# Reading an Antibody Interface on a Tetratricopeptide Repeat Protein

## The starting design and how it sits

The target is a tetratricopeptide repeat protein from an Acidobacteriota bacterium. Such repeats are helix pairs that often serve as docking surfaces for other proteins. The binder is an antibody Fv with a heavy chain (HC) and a light chain (LC), each numbered sequentially. Every structure and every binding effect described here is computed, not measured at the bench.

Target sequence: MSHEKHYEKGMEHFAEDQLELAIEELKQALEANPEFGDALHALTMCYYHHGDLDQALEYGKRFRDQEPSNPLAYTSLSMIYNAKGMVPEAEEMGAKAKSAEQSDGSEH

Starting design: VH: EVKLVESGGGLVKPGGSLKLSCAASGFTFSSYAMSWIRQTPEKRLEWVATINRNGSLTYYPDSVKGRFTISKDNARNTLYLQMSSLRSGDTALYYCTRPLRYDYGLEVWGQGTTVTVSS VL: DVLMTQTPLSLPVSLGDQASISCRSSQSLLDMFGNFALEWYLQKPGQSPKLLIYKASSRASGVPDRFSGSGSGTDFTLKISRVEAEDLGVYYCFQSLYFRSTFGSGTKLEIK

In silico complex, binder last:
Amino acid sequence: MSHEKHYEKGMEHFAEDQLELAIEELKQALEANPEFGDALHALTMCYYHHGDLDQALEYGKRFRDQEPSNPLAYTSLSMIYNAKGMVPEAEEMGAKAKSAEQSDGSEH
Amino acid sequence: EVKLVESGGGLVKPGGSLKLSCAASGFTFSSYAMSWIRQTPEKRLEWVATINRNGSLTYYPDSVKGRFTISKDNARNTLYLQMSSLRSGDTALYYCTRPLRYDYGLEVWGQGTTVTVSS
Amino acid sequence: DVLMTQTPLSLPVSLGDQASISCRSSQSLLDMFGNFALEWYLQKPGQSPKLLIYKASSRASGVPDRFSGSGSGTDFTLKISRVEAEDLGVYYCFQSLYFRSTFGSGTKLEIK
């Protein structure tokens, strides 16, 4: 099964709040393609929703490394740091998210 | 019918303590994060505390951190706010709130319980 | 802390007018899911606040079509297309993105 198929299945599980199943499929997507930014972002969201903030932070940092111009990479880290009570780090990432929004030009 | 009913408010002297309760019904209580919001006499709304679904993560503004403790008892469908070292600035109407299931937005509010801190 | 600035603080209108209320945040409200974590609440006299809008533009259940929310990033607007007497009260914006969630100071909608 392709990494795209694993990602699609993972996102179906995520939409149904089946976080453990979503994580399994998204990890399979990364096994097939370790640089798959969409799967890194999805794992970040899953672990954040699950409350596993250490894992969310780990995948969020990998997502940022793969997509350094994507505002979602920085707001993901900002939200995770915020949930961990790390206010200065959250504010730094929030500022970087704002800068990335201004330079991306294709903001959603 | 989804319902939140707060209780435990009252008059207390500065430095005193109170424990607020919020009885929940009509929904799967353990599936929701919950929050306390207060409204001052000047009608300003202030967020006071949030607790995640299973109670493992709690969040507070600096104004109450170290003095207030949010907790939930999923078996009894009850949210709590333990308040200590109360100050006159804590005088407010305290609301229990529940978000939307899959989104932000405080969908359900109780009627509130009044806390008055006065000498 | 994220500052939430509402304007105006008081908004007198005639019935049937369009009303527009502005909310500006000191930080972007874009969340990791691609949504804006901005909400609008109405508190009618003697009542608890009621959710009107979440994610900047989604109407809560039972909220009439005359209420619409818009905006992105740091600038958000609530519009009422035709004000009715039942719309009187205080409108609050609220950001829920950061753990130090914050309300705007409120806008009192009143009939002239």

In the starting model, the light chain supplies much of the contact. In CDR-L1, LC Met32 lies among target Met45, Tyr48, Ser76 and Met79, and its backbone hydrogen-bonds to His41. LC Phe33 packs against Phe14, Met45 and His49, while LC Leu30 covers Leu72 and Glu101. CDR-L3 reaches Met79 and Asn82. On the heavy side, HC Arg53 in CDR-H2 forms a salt bridge with target Asp17, and HC Tyr59 rests on Ala83. This design is the first incumbent.

## LC M32S

LC Met32 sits in CDR-L1, surrounded by Met45, Tyr48, Ser76 and Met79. What happens when this long, greasy side chain becomes a short, polar serine?

Result: the mutation is predicted to be strongly deleterious, and the incumbent stays. The model no longer settles on a reliable placement for Ser32. Serine probably offers too little nonpolar surface for this site.

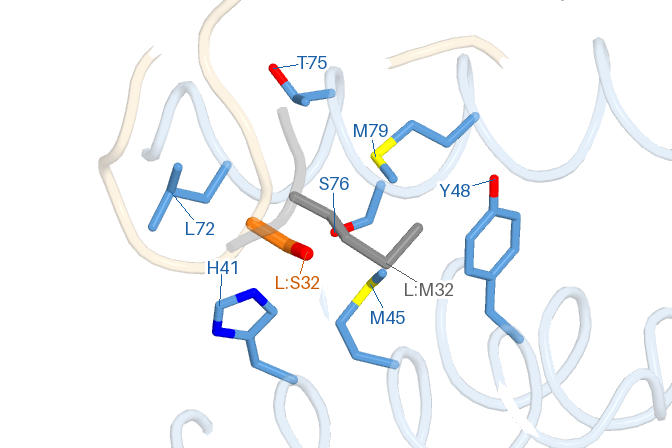
Close-up of LC M32S, with the old side chain gray, the new one orange, and target His41, Met45, Tyr48, Leu72, Thr75, Ser76 and Met79 blue. Here and below, any dashes link polar atoms that lie close in one sampled model; only those that persist from model to model count as bonds in the text.

## LC Q27R and LC F36V

Both positions lie in CDR-L1, and neither LC Gln27 nor LC Phe36 holds a steady contact with the target. Does a positive charge at 27, paired with a smaller side chain at 36, change the prediction?

Result: this double mutant underperforms the incumbent in silico, so neither mutation is kept. Neither new residue has a dependable modelled position. The contacts offer no explanation, and the pair cannot be separated.

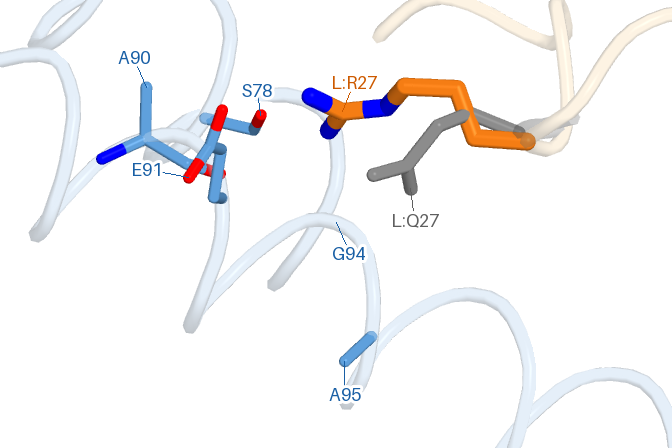
Close-up of LC Q27R, the mutant laid onto the incumbent's pose, with target Ser78, Ala90, Glu91, Gly94 and Ala95.

## LC Y98K and LC F99S

These CDR-L3 neighbors both pack on target Asn82. Can lysine and serine replace two aromatic rings here?

Result: predicted affinity decreases sharply, and the incumbent remains. Neither Lys98 nor Ser99 can be placed with confidence. Losing both aromatic surfaces at once is a likely cause, but the mutant does not show which loss matters more.

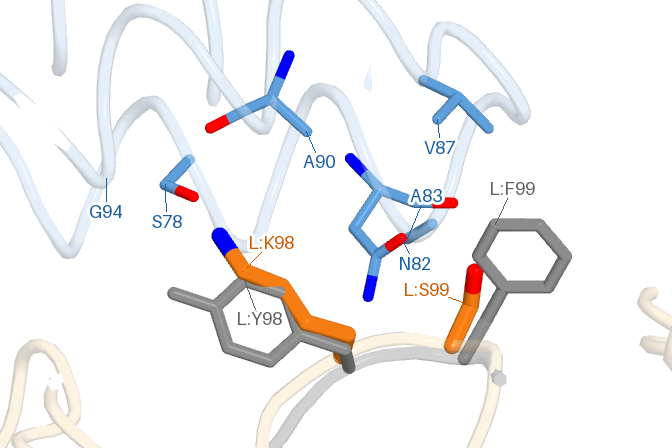
Close-up of LC Y98K and LC F99S, the mutant laid onto the incumbent's pose, with target Ser78, Asn82, Ala83, Val87, Ala90 and Gly94.

## LC G34T and LC F99S

LC Gly34 in CDR-L1 only grazes target Leu72, while LC Phe99 in CDR-L3 packs on Asn82. How does the interface respond to a branched side chain at 34 together with serine at 99?

Result: the pair is predicted to impair binding severely, and both mutations are dropped. The model gives no trustworthy position for either residue. Added bulk at 34 and lost aromatic surface at 99 are both plausible reasons, and nothing here divides the blame.

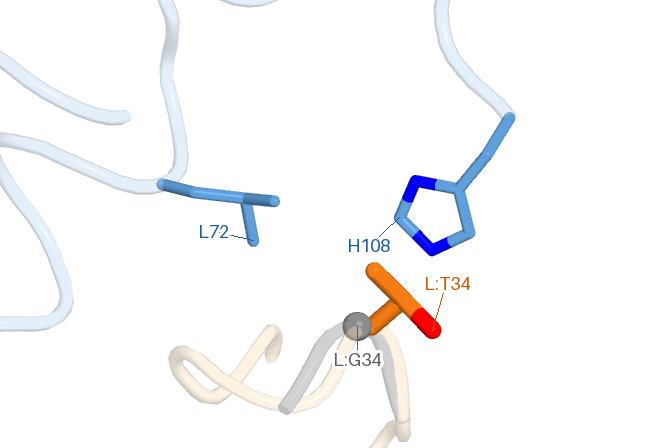
Close-up of LC G34T, the mutant laid onto the incumbent's pose, with target Leu72 and His108.

## HC S56N and HC R101K

HC Ser56 is in CDR-H2 and HC Arg101 in CDR-H3; neither has a steady target contact. Do a larger polar side chain at 56 and a different positive one at 101 matter?

Result: the double mutant outperforms the incumbent in silico. Both mutations carry forward, and this design becomes the new incumbent. Asn56 now comes lightly against target Gly51, and Lys101 lightly against Asp17. Lysine's positive charge plausibly suits acidic Asp17, but the gain belongs to the pair.

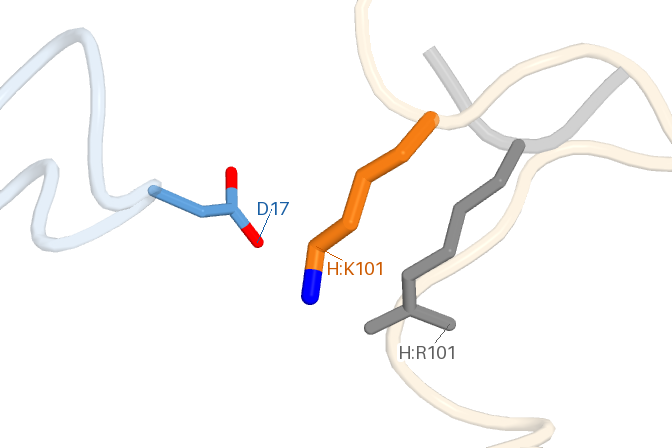
Close-up of HC R101K, with target Asp17.

## LC S101L

LC Ser101, in CDR-L3, has no steady contact with the target. Can leucine at such a position affect predicted binding?

Result: predicted affinity increases by a large margin, and S101L joins the new incumbent. Leu101 itself still has no steady target contact. Changes appear elsewhere: the side chain of HC Asn56 hydrogen-bonds to the backbone of Gly51, and HC Tyr102 both hydrogen-bonds to the backbone of Phe14 and packs on that residue. The effect may be indirect, though the contacts do not show how it arises.

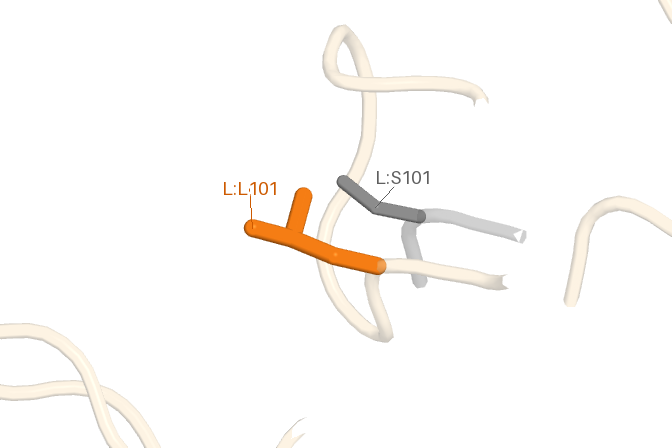
Close-up of LC S101L, where no target residue is close enough to be drawn.

## HC R53Y and LC F36Y

HC Arg53 in CDR-H2 holds its salt bridge with target Asp17 and also packs on Leu19. LC Phe36 in CDR-L1 brushes Glu101. What follows when both become tyrosine?

Result: the double mutant is predicted to be highly deleterious, and the incumbent stands. Tyr53 packs on His50 instead, while Tyr36 still brushes Glu101. HC Tyr102 gains packing on Asp17, but the hydrogen bonds from HC Asn54 to His50 and HC Asn56 to Gly51 disappear. Losing the positive charge opposite Asp17 is a likely contributor, although the mutations are not tested apart.

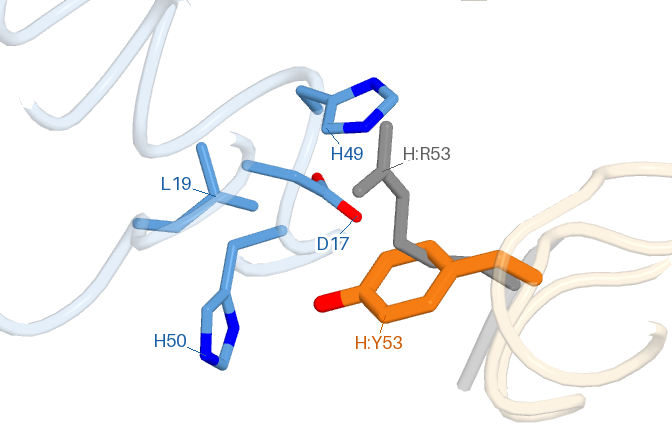
Close-up of HC R53Y, with target Asp17, Leu19, His49 and His50.

## LC L30V

LC Leu30 in CDR-L1 packs on target Leu72 and Glu101, and its backbone hydrogen-bonds to Thr75. Is the slightly smaller valine an adequate substitute?

Result: the mutant falls far behind the incumbent in predicted binding and is not kept. Val30 makes only slight contact with Leu72, Thr75 and Glu101, and LC Ser28 loses its hydrogen bond to Glu101. Valine's shorter side chain probably covers this patch less well.

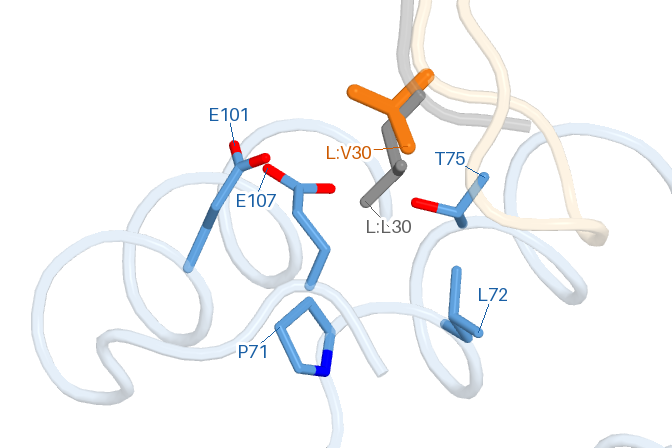
Close-up of LC L30V, with target Pro71, Leu72, Thr75, Glu101 and Glu107.

## LC D31P

LC Asp31 sits between Leu30 and Met32 in CDR-L1 and packs on target Met79. How does the loop take a proline here?

Result: the mutation is predicted to impair binding greatly, leaving the incumbent in place. No reliable position emerges for Pro31. Proline's rigid ring may be incompatible with the shape this loop needs.

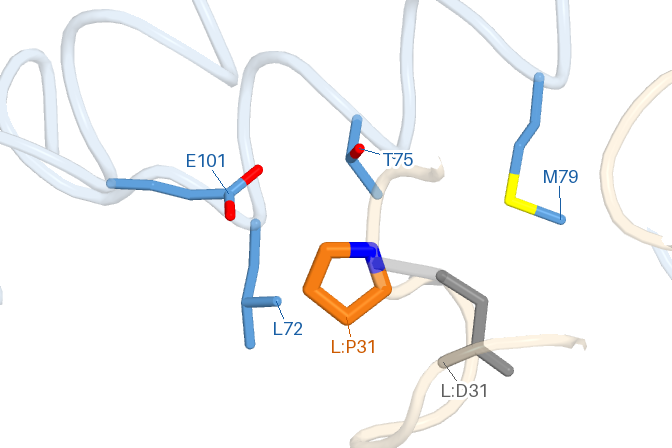
Close-up of LC D31P, the mutant laid onto the incumbent's pose, with target Leu72, Thr75, Met79 and Glu101.

## HC Y59F

HC Tyr59 in CDR-H2 packs on target Ala83. Does its hydroxyl matter, or is the ring enough?

Result: the mutation is predicted to be neutral, and the incumbent keeps Tyr59. Phe59 also packs on Ala83. The retained aromatic ring probably explains the similar prediction.

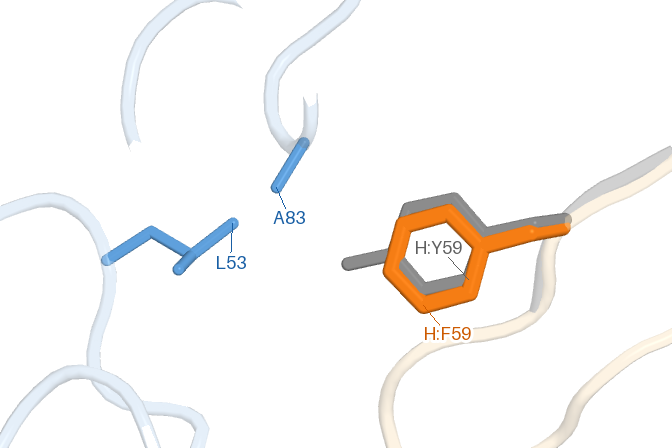
Close-up of HC Y59F, with target Leu53 and Ala83.

## LC M32A

LC Met32 still packs on Met45, Tyr48, Ser76 and Met79, with its backbone bonded to His41. What if the replacement is nonpolar but small?

Result: alanine underperforms by a wide margin in silico, and Met32 stays. Ala32 keeps the backbone hydrogen bond and the packing on Met45 and Ser76, but loses Tyr48 and Met79. Nearby, LC Asp31 loses Met79 and LC Phe33 loses His49. As with serine, the likely problem is insufficient size.

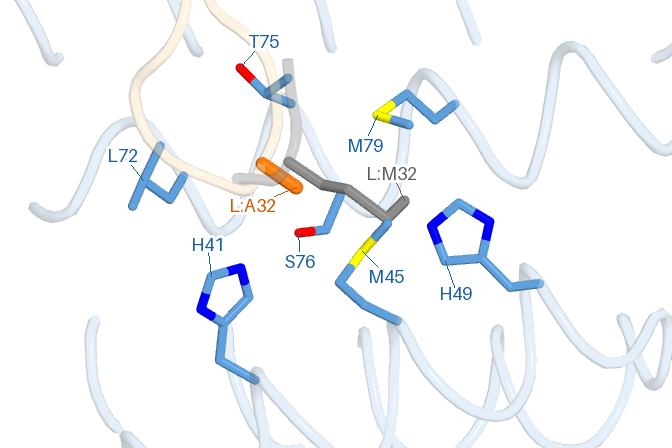
Close-up of LC M32A, with target His41, Met45, His49, Leu72, Thr75, Ser76 and Met79.

## HC S31L

HC Ser31 in CDR-H1 lightly touches target Asp17. Does a larger, greasy leucine alter the picture?

Result: predicted affinity is essentially unchanged, and the incumbent retains Ser31. Leu31 also touches Asp17 only lightly, so the mutation probably has little contact to gain or lose.

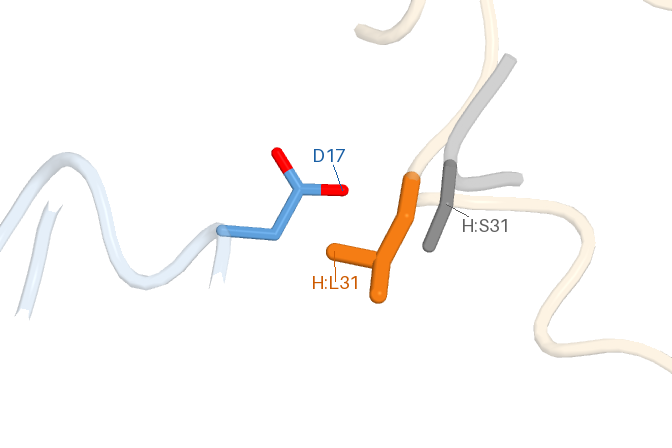
Close-up of HC S31L, with target Asp17.

## LC L97V

LC Leu97 in CDR-L3 packs on target Met79. Can the smaller valine do the same job?

Result: the mutation is predicted to improve binding, and L97V enters the new incumbent. Val97 still packs on Met79. HC Tyr59 gains a side-chain hydrogen bond to the backbone of Ala83, and LC Phe99 gains packing on Tyr48 and Ala83. In exchange, the backbone hydrogen bonds of LC Leu30 to Thr75 and LC Phe99 to Asn82 are lost, as is LC Tyr98's packing on Ser78. Valine may simply fit here while staying nonpolar; the mixed contacts do not settle the cause.

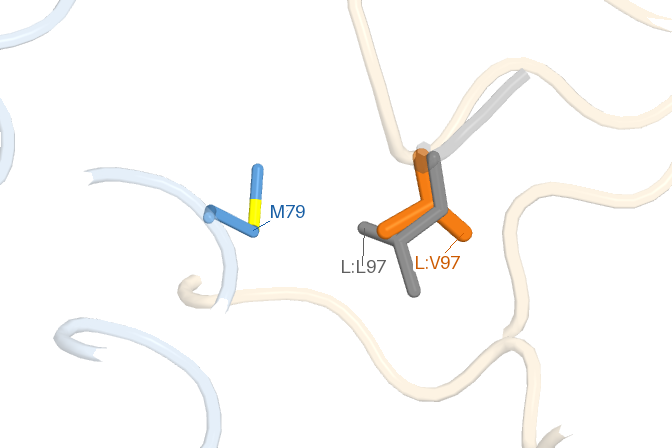
Close-up of LC L97V, with target Met79.

## HC D103P and LC G34T

HC Asp103 in CDR-H3 grazes target His49, and LC Gly34 in CDR-L1 grazes Leu72. What does a rigid proline do alongside a branched threonine?

Result: the double mutant is predicted to be strongly deleterious, and the incumbent is unchanged. Neither new residue has a dependable position. Proline's rigidity and threonine's bulk are both possible causes, not separated here.

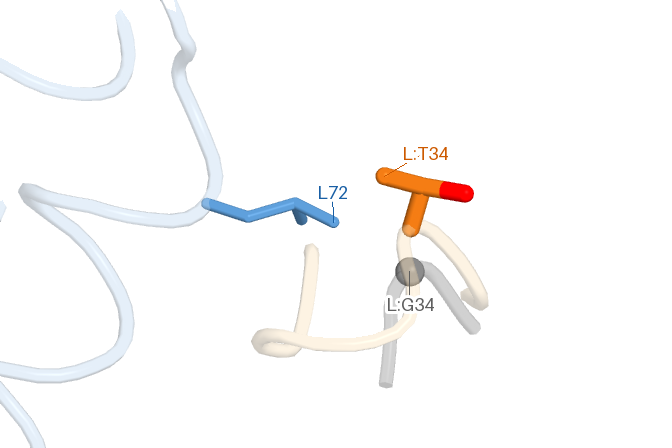
Close-up of LC G34T, the mutant laid onto the incumbent's pose, with target Leu72.

## LC G34S

LC Gly34 again grazes Leu72. How does the smaller serine fare, with no second mutation beside it?

Result: the mutant underperforms the incumbent in silico, so Gly34 remains. Ser34 does pack on Leu72, but LC Phe99 loses its packing on Ala83. Even a small side chain may be too much at this position.

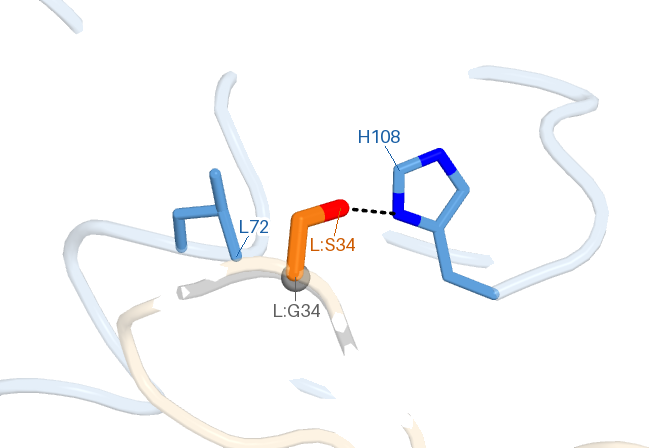
Close-up of LC G34S, with target Leu72 and His108.

## LC Y98Q

LC Tyr98 in CDR-L3 hydrogen-bonds to target Ser78 and packs on Met79 and Asn82. Does glutamine, polar but not aromatic, hold the position?

Result: the prediction barely moves, and the incumbent keeps Tyr98. Gln98 retains only the packing on Asn82. Why losing the other contacts costs so little is not evident from the model.

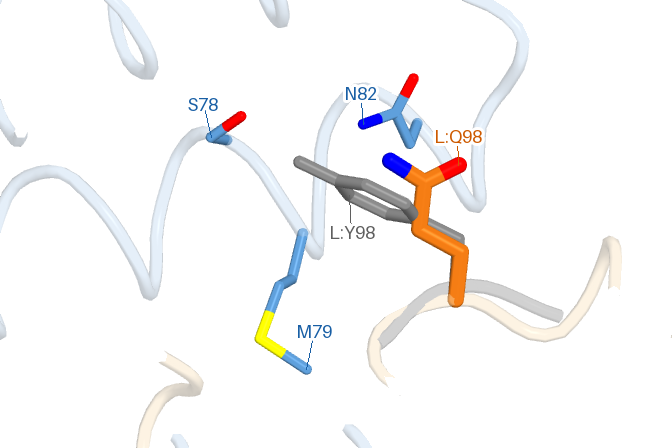
Close-up of LC Y98Q, with target Ser78, Met79 and Asn82.

## The best design

The overall best is the incumbent carrying HC S56N, HC R101K, LC S101L and LC L97V. It is predicted to bind far better than the starting design.

Final design: VH: EVKLVESGGGLVKPGGSLKLSCAASGFTFSSYAMSWIRQTPEKRLEWVATINRNGNLTYYPDSVKGRFTISKDNARNTLYLQMSSLRSGDTALYYCTRPLKYDYGLEVWGQGTTVTVSS VL: DVLMTQTPLSLPVSLGDQASISCRSSQSLLDMFGNFALEWYLQKPGQSPKLLIYKASSRASGVPDRFSGSGSGTDFTLKISRVEAEDLGVYYCFQSVYFRLTFGSGTKLEIK

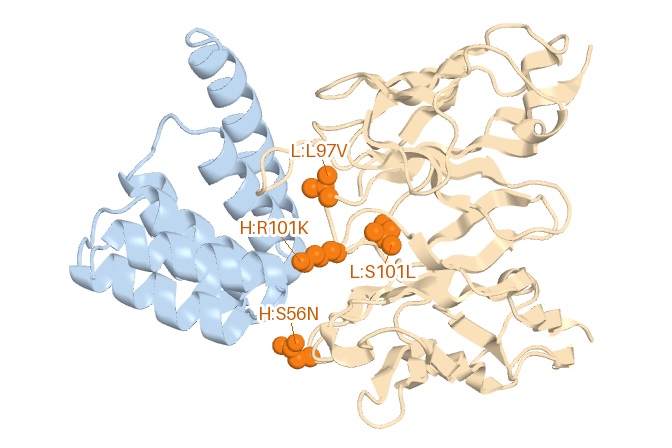
The whole final complex, target pale blue and binder pale orange, with the side chains that differ from the start as orange spheres.

## What this target wants from a binder

The predictions favor a long, nonpolar side chain at LC 32, where methionine reaches Met45, Tyr48, Ser76 and Met79; both serine and alanine fall far short. They also favor leucine over valine at LC 30, against Leu72 and Glu101. At LC 97 the preference reverses, with valine ahead of leucine beside Met79. Size therefore has to be judged position by position.

Around Asp17, the predictions favor keeping a positive charge at HC 53, though the tyrosine tested there came with a second mutation. Lysine at HC 101 and asparagine at HC 56 are favored only as a pair. HC 59 appears to need an aromatic ring more than a hydroxyl, at least when tested before L97V. HC 31 tolerates serine or leucine.

In the light-chain loops, the predictions favor glycine at 34 and advise against proline at 31. Aromatic Phe99 is worth keeping, with some doubt, because its serine replacement was never tested alone. Tyr98 can become glutamine at little predicted cost, while lysine there remains unresolved. Leucine at LC 101 is strongly favored despite having no steady target contact, a reminder that a useful position need not touch the target.